Side-chain swaps in a minibinder against a fungal peptidylprolyl isomerase

The surface covered by the binder was a hydrophobic pocket, lined with aromatic and aliphatic side chains and rimmed by loops bearing exposed arginines. It belonged to a peptidylprolyl isomerase from the Aspergillaceae, and the binder was a helical protein of 93 residues. All structures and outcomes described here were computed, and no binding was measured experimentally.

Target sequence: MGVTKQTISPGNGTDFPNPGSMCAIDYTGALYDPSRADNHFMGKEFDSSRSRGPLEVNIGIGKVIKGWDQGVLQMSLGERAILTISSDSAYGQRGFAGLIPAHSDLVFDCHLVSIDGKSI

Starting binder: DKELEELAREVRERLRAKGEFTEEEIELTAEGLVAAVKAQKKKDEEAFERAMEKLLEKYGKVSKERLVKALEAVSEIYGMPPFIIFYFIKKLQ

The predicted pose of the binder on its target:
């Protein structure tokens, strides 16, 4: 499995996204750093929704990296979780020029704020 | 800046290969992605918005809907474009 989910704060345990659901997600994304066990192995941050508000995106249909599609589908409404995503479920050997180096494992701190307009 | 030139070149080639997009649509998308990467590296959202405003004026015949479609095609290739660009598109409407 190319993504591991560690729940930090549980969601409602009943409402889960389906493939294609429009989810609103607050996130911080960082490169994986094995020396940062003190911070969920989050190394250099490359993006965050903090200044912009939750990202609204369809989940489960290939509009985001595989690790998000797989990881967010396993989150219930209101859940905050750490997604640790291997490079083969992220940007792979190519990376994304200028932002994500080749072969980068990623760590995302995600909060599932709404599913198809429904929030807690 | 060689990584950003490579990104732009590859995006153009891959979008051109799909056969669904005009050259203006391809150019706007490639230049927008470069602007988004620069802005995320500098943590400067205002610089991105200024750059995109100029690009939308330059490529004024490209609709919002066509840009979204091109970015979806980019997502199919790369998995996930820089998220700052999706925030901007939402603000256009």
């Amino acid at each position: 499995m190319g993504v591991t989910k560690q729940t930090i704060s549980p969601g409602n345990g009943t409402d889960f996204p389906n493939p294609g659901s429009m989810c609103a997600i607050d996130y911080t994304g960082a490169l994986y750093d094995p020396s940062r066990a003190d911070n969920h192995f989050m190394g250099k941050e490359f993006d965050s929704s903090r200044s912009r508000g939750p990202l609204e995106v369809n989940i489960g249909i290939g509009k985001v990296i595989k690790g998000w599609d797989q990881g967010v589908l396993q989150m219930s409404l209101g859940e905050r979780a750490i997604l640790t995503i291997s490079s083969d479920s992220a940007y792979g050997q190519r990376g994304f020029a200028g932002l994500i180096p080749a072969h980068s494992d990623l760590v995302f701190d995600c909060h599932l704020v709404s599913i198809d307009g429904k929030s807690i | 800046d060689k990584e950003l030139e490579e990104l732009a070149r590859e995006v153009r080639e891959r979008l051109r290969a799909k056969g669904e997009f005009t050259e203006e649509e391809i150019e706007l998308t490639a230049e927008g992605l470069v602007a988004a990467v620069k802005a995320q590296k500098k943590k400067d959202e205002e610089a991105f918005e200024r750059a995109m405003e100029k690009l939308l004026e330059k490529y004024g015949k490209v609709s919002k809907e066509r840009l979204v479609k091109a970015l979806e095609a980019v997502s199919e290739i790369y998995g996930m474009p820089p998220f700052i660009i999706f925030y901007f598109i939402k603000k256009l409407q």

At the start, the binder's fifth helix lay across the pocket, while its first, second and fourth helices met the target loop running from Arg94 to Leu99. Each mutant carried swaps in the binder and was compared with the running best from which it was made.

The first mutant, Phe83Val, replaced a fifth-helix ring that lay against the target's Tyr27, Leu55 and Trp68. It ranked far worse, and no reliable pose emerged. Valine was probably too short to fill the pocket.

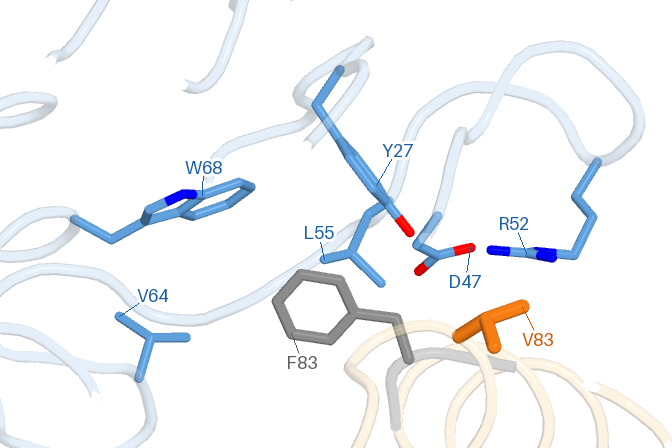
Phe83Val laid onto the earlier pose near target Tyr27, Leu55 and Trp68, with the old side chain gray, the new one orange and target residues blue. Each close-up shows one of several predicted models, with close polar atoms joined by dashes; the description keeps to bonds found in a majority of the models.

Val37Glu and Glu45Gln came together. Val37, in the second helix, had touched the target's Phe96 and Gly98, and Glu45, in the third, its Arg52. Predicted binding was much weaker, and the binder could not be placed with confidence. A charge at a hydrophobic contact may have been costly, though neither swap was tested alone.

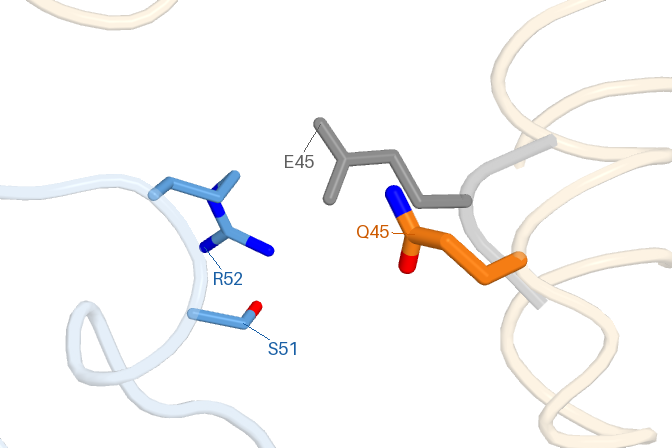
Glu45Gln laid onto the earlier pose, beside target Ser51 and Arg52.

Met80Leu was paired with Tyr87Asp. Met80, in the loop before the fifth helix, had contacted target Val64, Ile65 and Tyr91, while Tyr87 lay along target Arg52 to Leu55 and hydrogen-bonded to the backbone there. The mutant ranked worse. Leu80 moved to target Phe96, and Asp87 formed a salt bridge with Arg52, which apparently did not repay the lost packing and hydrogen bonds.

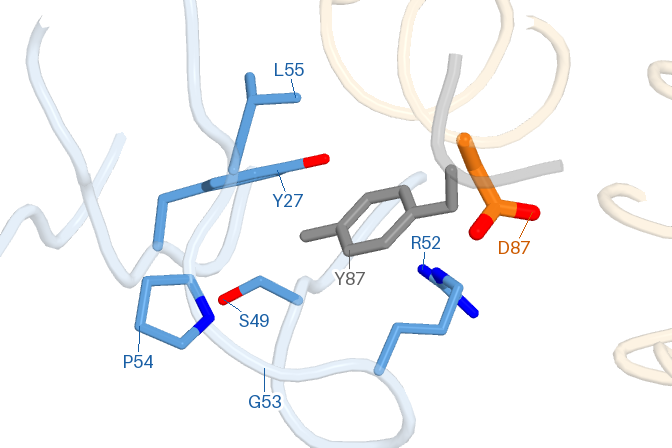
Tyr87Asp beside target Arg52, Gly53, Pro54 and Leu55.

Glu45Thr and Phe83Leu altered the contact with target Arg52 and the ring in the pocket, respectively. Predicted binding was essentially unchanged, and the starting design was kept. In a shifted pose, Thr45 only grazed target Glu56, while Leu83 retained the ring's partners and added Val64, Ile65 and Phe108. Leucine, longer than valine, seemed able to fill the pocket.

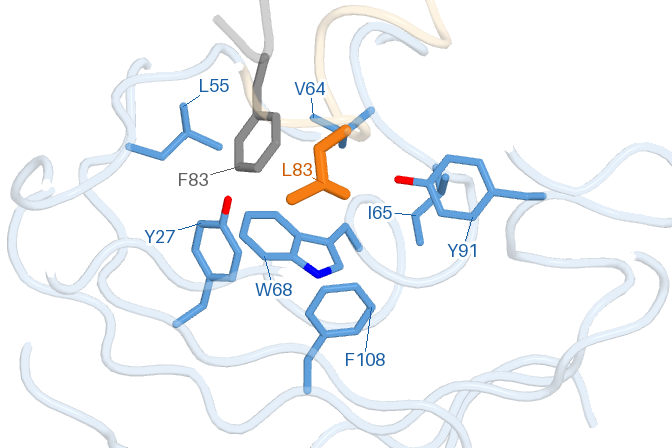
Phe83Leu among target Tyr27, Leu55, Val64 and Trp68, with the old binder laid onto the new pose.

Gln40His was combined with Phe86Tyr. Gln40, in the second helix, had hydrogen-bonded to the backbone of target Phe46 and touched Leu99; Phe86 had rested on target Leu55. This mutant ranked better and became the running best. His40 kept the glutamine's contacts and added target Asp47, Tyr86 lay against Arg52, and binder Ile85 reached target Val57. Both new rings offered a flat face with a polar edge, plausibly suited to the rim, but their contributions could not be separated. In this design, binder Pro82 sat against the pocket's Tyr27 and Trp68, and Phe83 against Asp47 and Leu99.

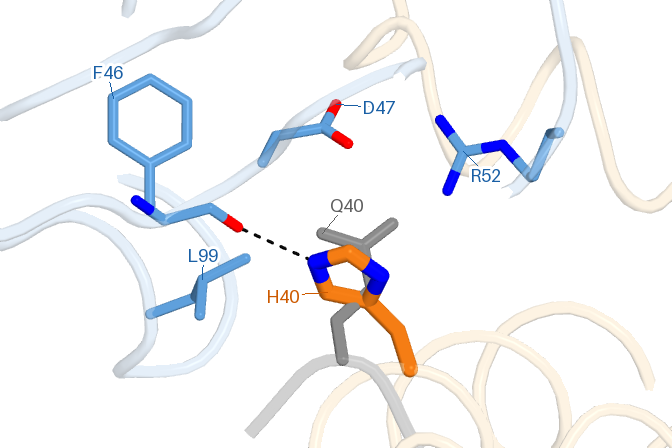
Gln40His beside target Phe46, Asp47 and Leu99.

Met80Arg changed a loop residue whose backbone now hydrogen-bonded to that of target Lys63. Predicted binding became far weaker. Arg80 met target Ile65, Tyr91 and the backbone of Ala90, while binder Pro82 lost Tyr27 and Phe83 lost Asp47 and Leu99. Accommodating the long, charged side chain may have unseated these neighbours.

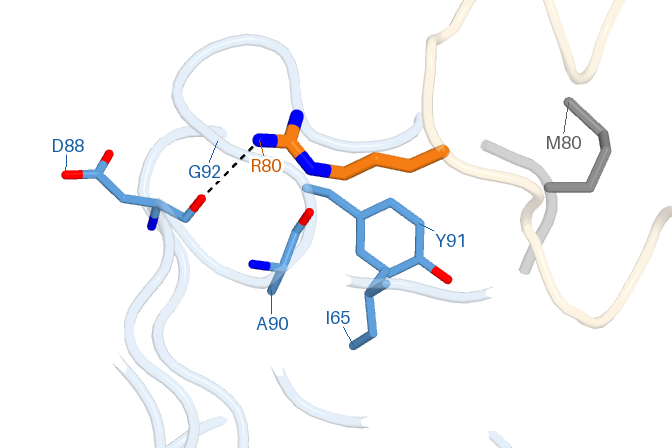
Met80Arg near target Ile65, Ala90 and Tyr91, with the old binder laid onto the new pose.

Pro82Gly and Tyr86Gln replaced the proline against target Tyr27 and Trp68 and the ring against Arg52. The pair ranked far worse. Gly82 made no lasting contact, and Gln86 merely brushed target Val57 and Lys63. Glycine lacks proline's rigidity and nonpolar surface, which may have compounded the loss of the tyrosine.

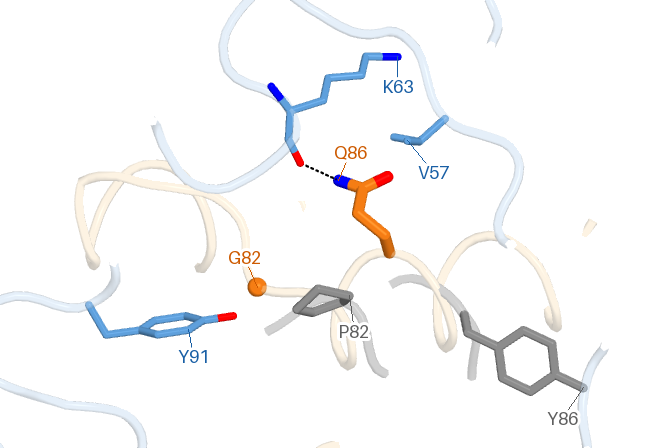
Pro82Gly and Tyr86Gln near target Val57, Lys63 and Tyr91, with the old binder laid onto the new pose.

Met80Leu was next joined to Tyr86Gln, changing the residues that met target Lys63 and Arg52. The result was much weaker predicted binding. Leu80 settled against target Gly62, Val64, Ile65 and Lys66 without the backbone hydrogen bond, and Gln86 scarcely reached Lys63. Either swap could have been responsible.

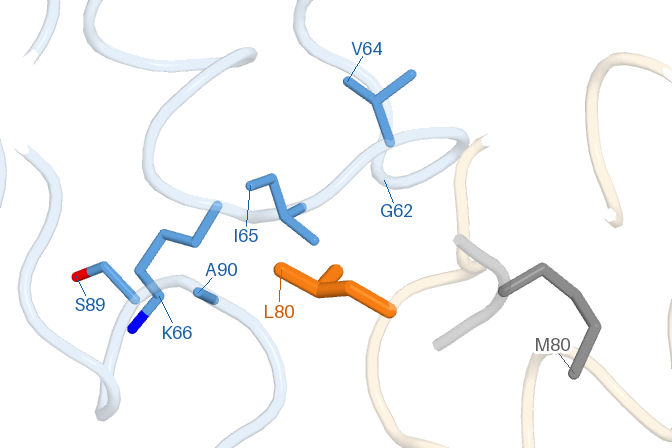
Met80Leu near target Gly62, Val64, Ile65 and Lys66, with the old binder laid onto the new pose.

Leu7Phe enlarged a first-helix residue that touched target Phe96, while Tyr86Gln again took the ring off Arg52. This combination ranked far worse. Phe7 contacted both Phe96 and Ala97, and Gln86 hydrogen-bonded to target Arg52 and the backbone of Gly53 and Pro54. Binder Pro81 lost target Tyr91, but the contacts gave no clear explanation for so large a drop.

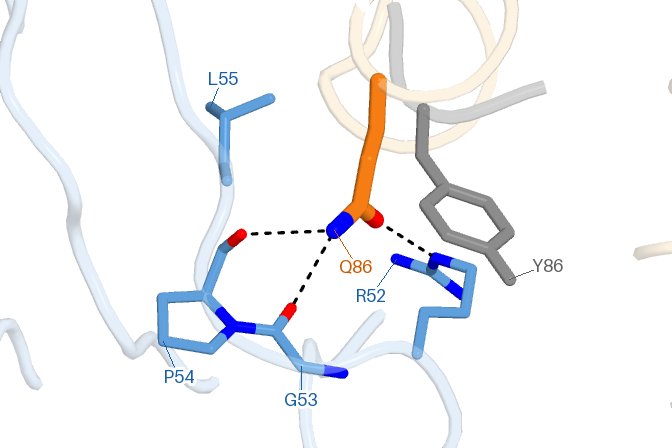
Tyr86Gln beside target Arg52, Gly53, Pro54 and Leu55.

Ser75Ala, at a fourth-helix position that skimmed target Gly62 and Lys63, accompanied Tyr86Gln at the Arg52 contact. Predicted binding was far weaker. The pose shifted, leaving Ala75 without a steady partner and Gln86 against target Leu55, Val57 and Lys63. Binder Pro81 and Phe83 each gave up a contact, suggesting a poorer seat in the pocket.

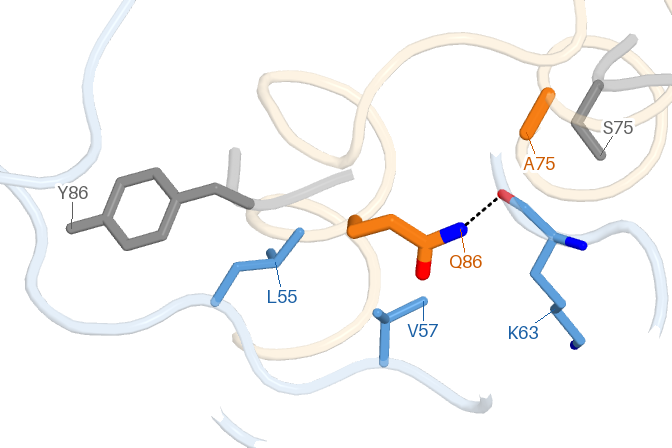
Ser75Ala and Tyr86Gln near target Leu55, Val57 and Lys63, with the old binder laid onto the new pose.

Pro81Asn and Phe83Pro came as a pair. Pro81 had lain against target Tyr91 and Phe96, and Phe83 against Asp47 and Leu99, with a backbone hydrogen bond to Asp47. The mutant ranked far worse. The binder moved, Asn81 turned to target Gly62 and Lys63, and Pro83 made only glancing contacts. Both swaps reduced nonpolar surface, a likely cost here, and proline cannot donate a backbone hydrogen bond.

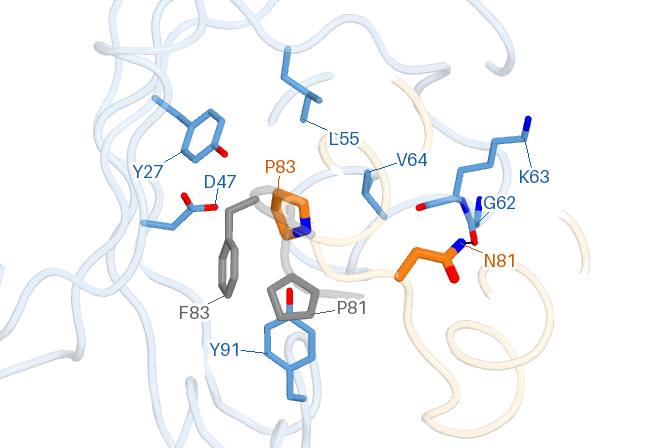
Pro81Asn and Phe83Pro near target Asp47, Gly62, Lys63 and Tyr91, with the old binder laid onto the new pose.

Leu7Phe was then made alone, at the contact with target Phe96. Predicted binding was stronger, and this became the running best. Phe7 covered Phe96 and Ala97, so the larger ring probably made better use of that nonpolar patch. The backbone bond from binder Met80 to target Lys63 disappeared and was evidently dispensable.

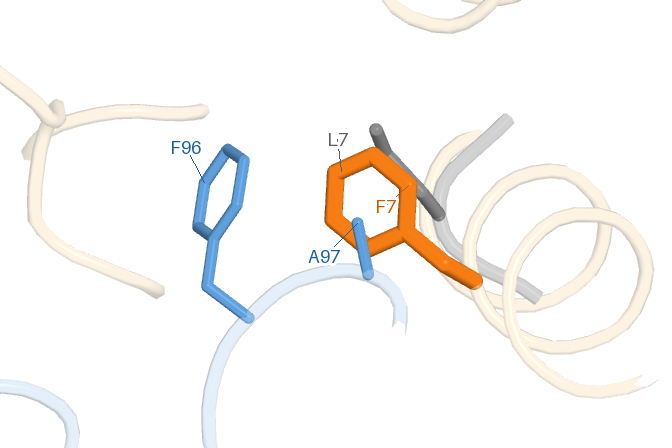
Leu7Phe beside target Phe96 and Ala97.

Arg14Glu reversed a first-helix charge close to target Arg94, and Ile84Val shortened a fifth-helix residue touching Phe96. The mutant ranked better, and both swaps were carried forward. Glu14 formed a salt bridge with Arg94, displacing that of binder Glu10, while Val84 stayed on Phe96. Relief of the repulsion between arginines was a likely cause, although it was not isolated.

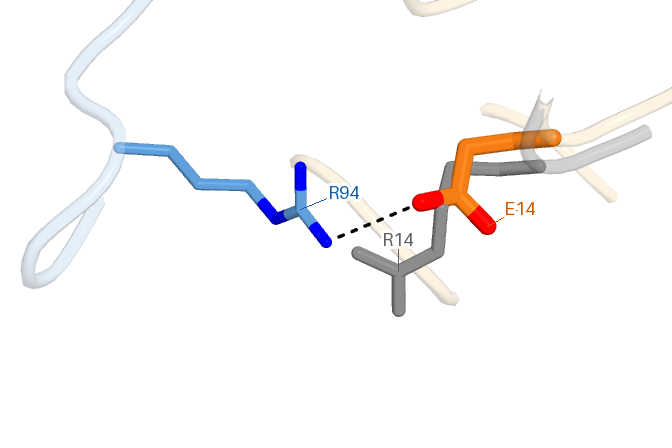
Arg14Glu beside target Arg94.

Tyr78Phe and Pro82Asp altered a fourth-helix ring lying on target Arg94 and Phe96 and the proline against Tyr27 and Trp68. Much weaker binding was predicted. Phe78 retained only Arg94, and Asp82 left the aromatic residues for target Leu55. A carboxylate probably suited the pocket poorly, though the missing hydroxyl may also have mattered.

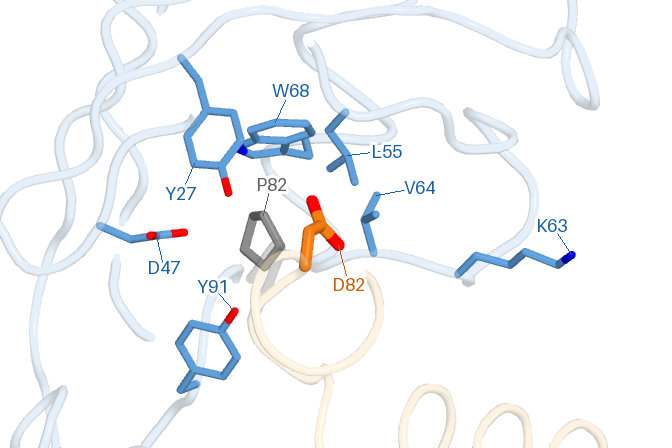
Pro82Asp near target Tyr27, Leu55 and Trp68.

Glu6Arg, at a first-helix position with no regular target contact, was combined with Tyr86Gln at the Arg52 contact. It ranked far worse. Arg6 also found no partner, and Gln86 hydrogen-bonded to target Arg52 and the Gly53 backbone. These contacts did not account for the size of the decline.

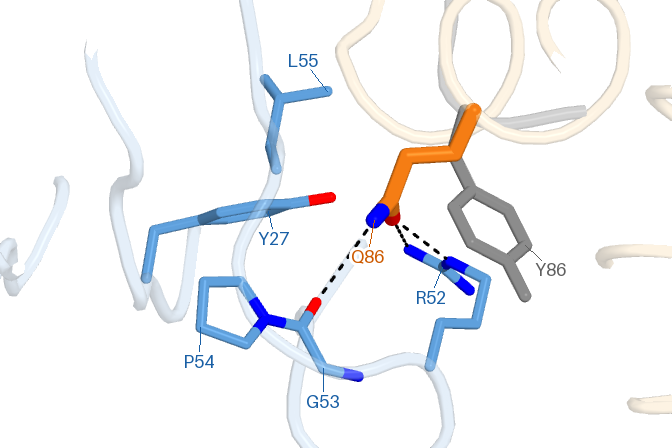
Tyr86Gln near target Arg52, Gly53 and Leu55.

Tyr86His and Ile89Val changed the ring on target Arg52 and a fifth-helix residue that grazed Glu56. Predicted binding was weaker. His86 remained on Arg52, while Val89 lost touch with the target. The smaller side chains may simply have covered less of the rim.

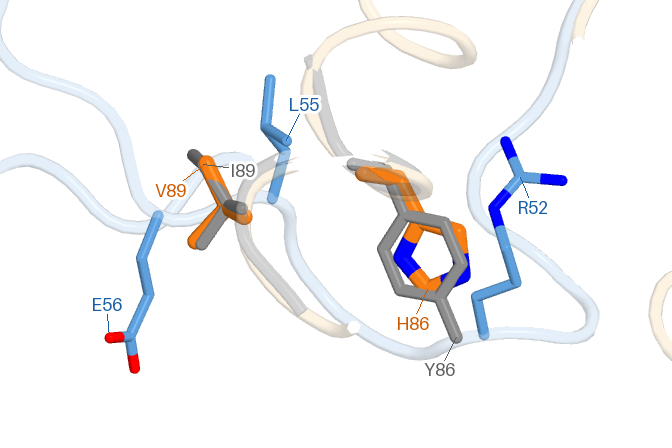
Tyr86His and Ile89Val near target Arg52, Leu55 and Glu56.

Tyr86Gln by itself replaced the ring lying against target Arg52. It ranked worse, even though Gln86 touched Arg52 and Leu55 and hydrogen-bonded to Arg52 and the backbone of Gly53 and Pro54. A broad aromatic face seemed more valuable here than polar bonds that must compete with water. This swap probably contributed to the larger losses of the double mutants that carried it.

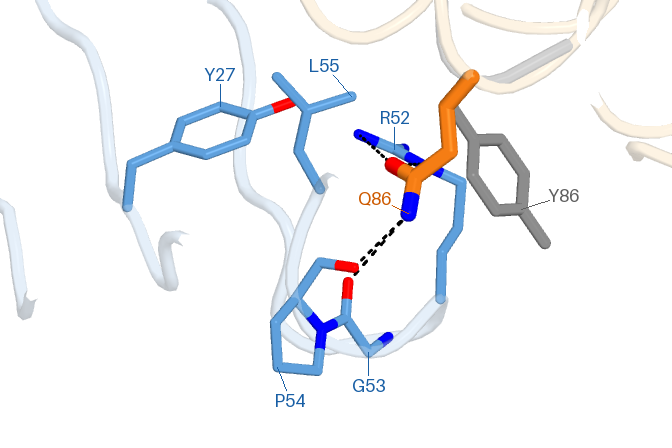
Tyr86Gln with target Tyr27, Arg52, Gly53, Pro54 and Leu55.

Met52Phe changed a residue in the binder's third helix that had no steady contact with the target. The ranking was about the same, and the swap was not kept. Phe52 likewise stayed clear of the interface, which probably explained the lack of effect.

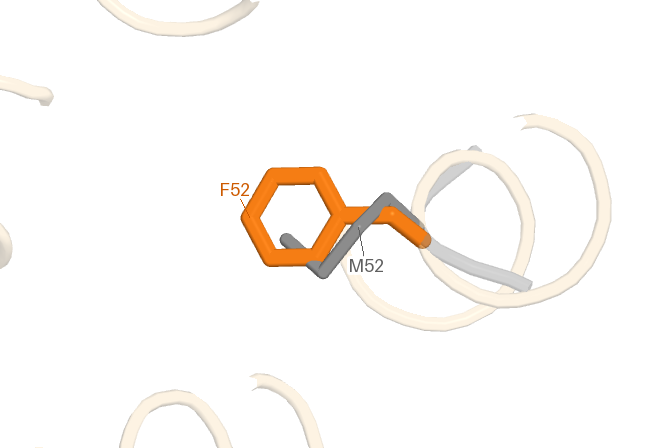
Met52Phe, with no target residue close enough to be drawn.

The best design overall carried Leu7Phe, Arg14Glu, Gln40His, Ile84Val and Phe86Tyr. It ranked far better than the start, and its interface was predicted with confidence.

Final binder: DKELEEFAREVREELRAKGEFTEEEIELTAEGLVAAVKAHKKKDEEAFERAMEKLLEKYGKVSKERLVKALEAVSEIYGMPPFVIYYFIKKLQ

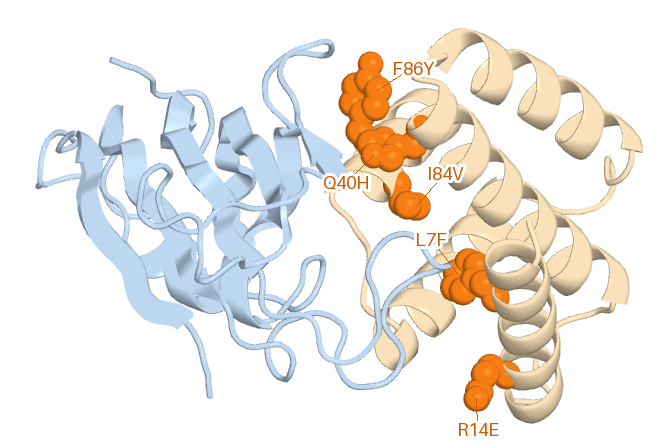
The final complex, with the target pale blue, the binder pale orange and the side chains that differ from the start as orange spheres.

The predictions favored a nonpolar core at binder positions 81 to 84: prolines against the target's Tyr91, Phe96, Tyr27 and Trp68, a large hydrophobic residue at 83, and valine beside Phe96. Leucine at 83 was tolerated in an early double mutant. Around this core they favored phenylalanine at 7 against target Phe96 and Ala97 and tyrosine at 86 against Arg52, each supported by a single swap. Glutamate at 14 opposite Arg94 and histidine at 40 beside Phe46 and Asp47 were supported only as members of pairs.

The clearest swaps to avoid were valine at 83, arginine at 80 and glutamine at 86. Paired swaps also argued for keeping the binder's Val37, Tyr78, Pro81, Pro82 and Tyr87. In general, the predictions favored filling the pocket, laying rings along its rim and matching the charge of target Arg94, while added hydrogen bonds did not make up for lost packing.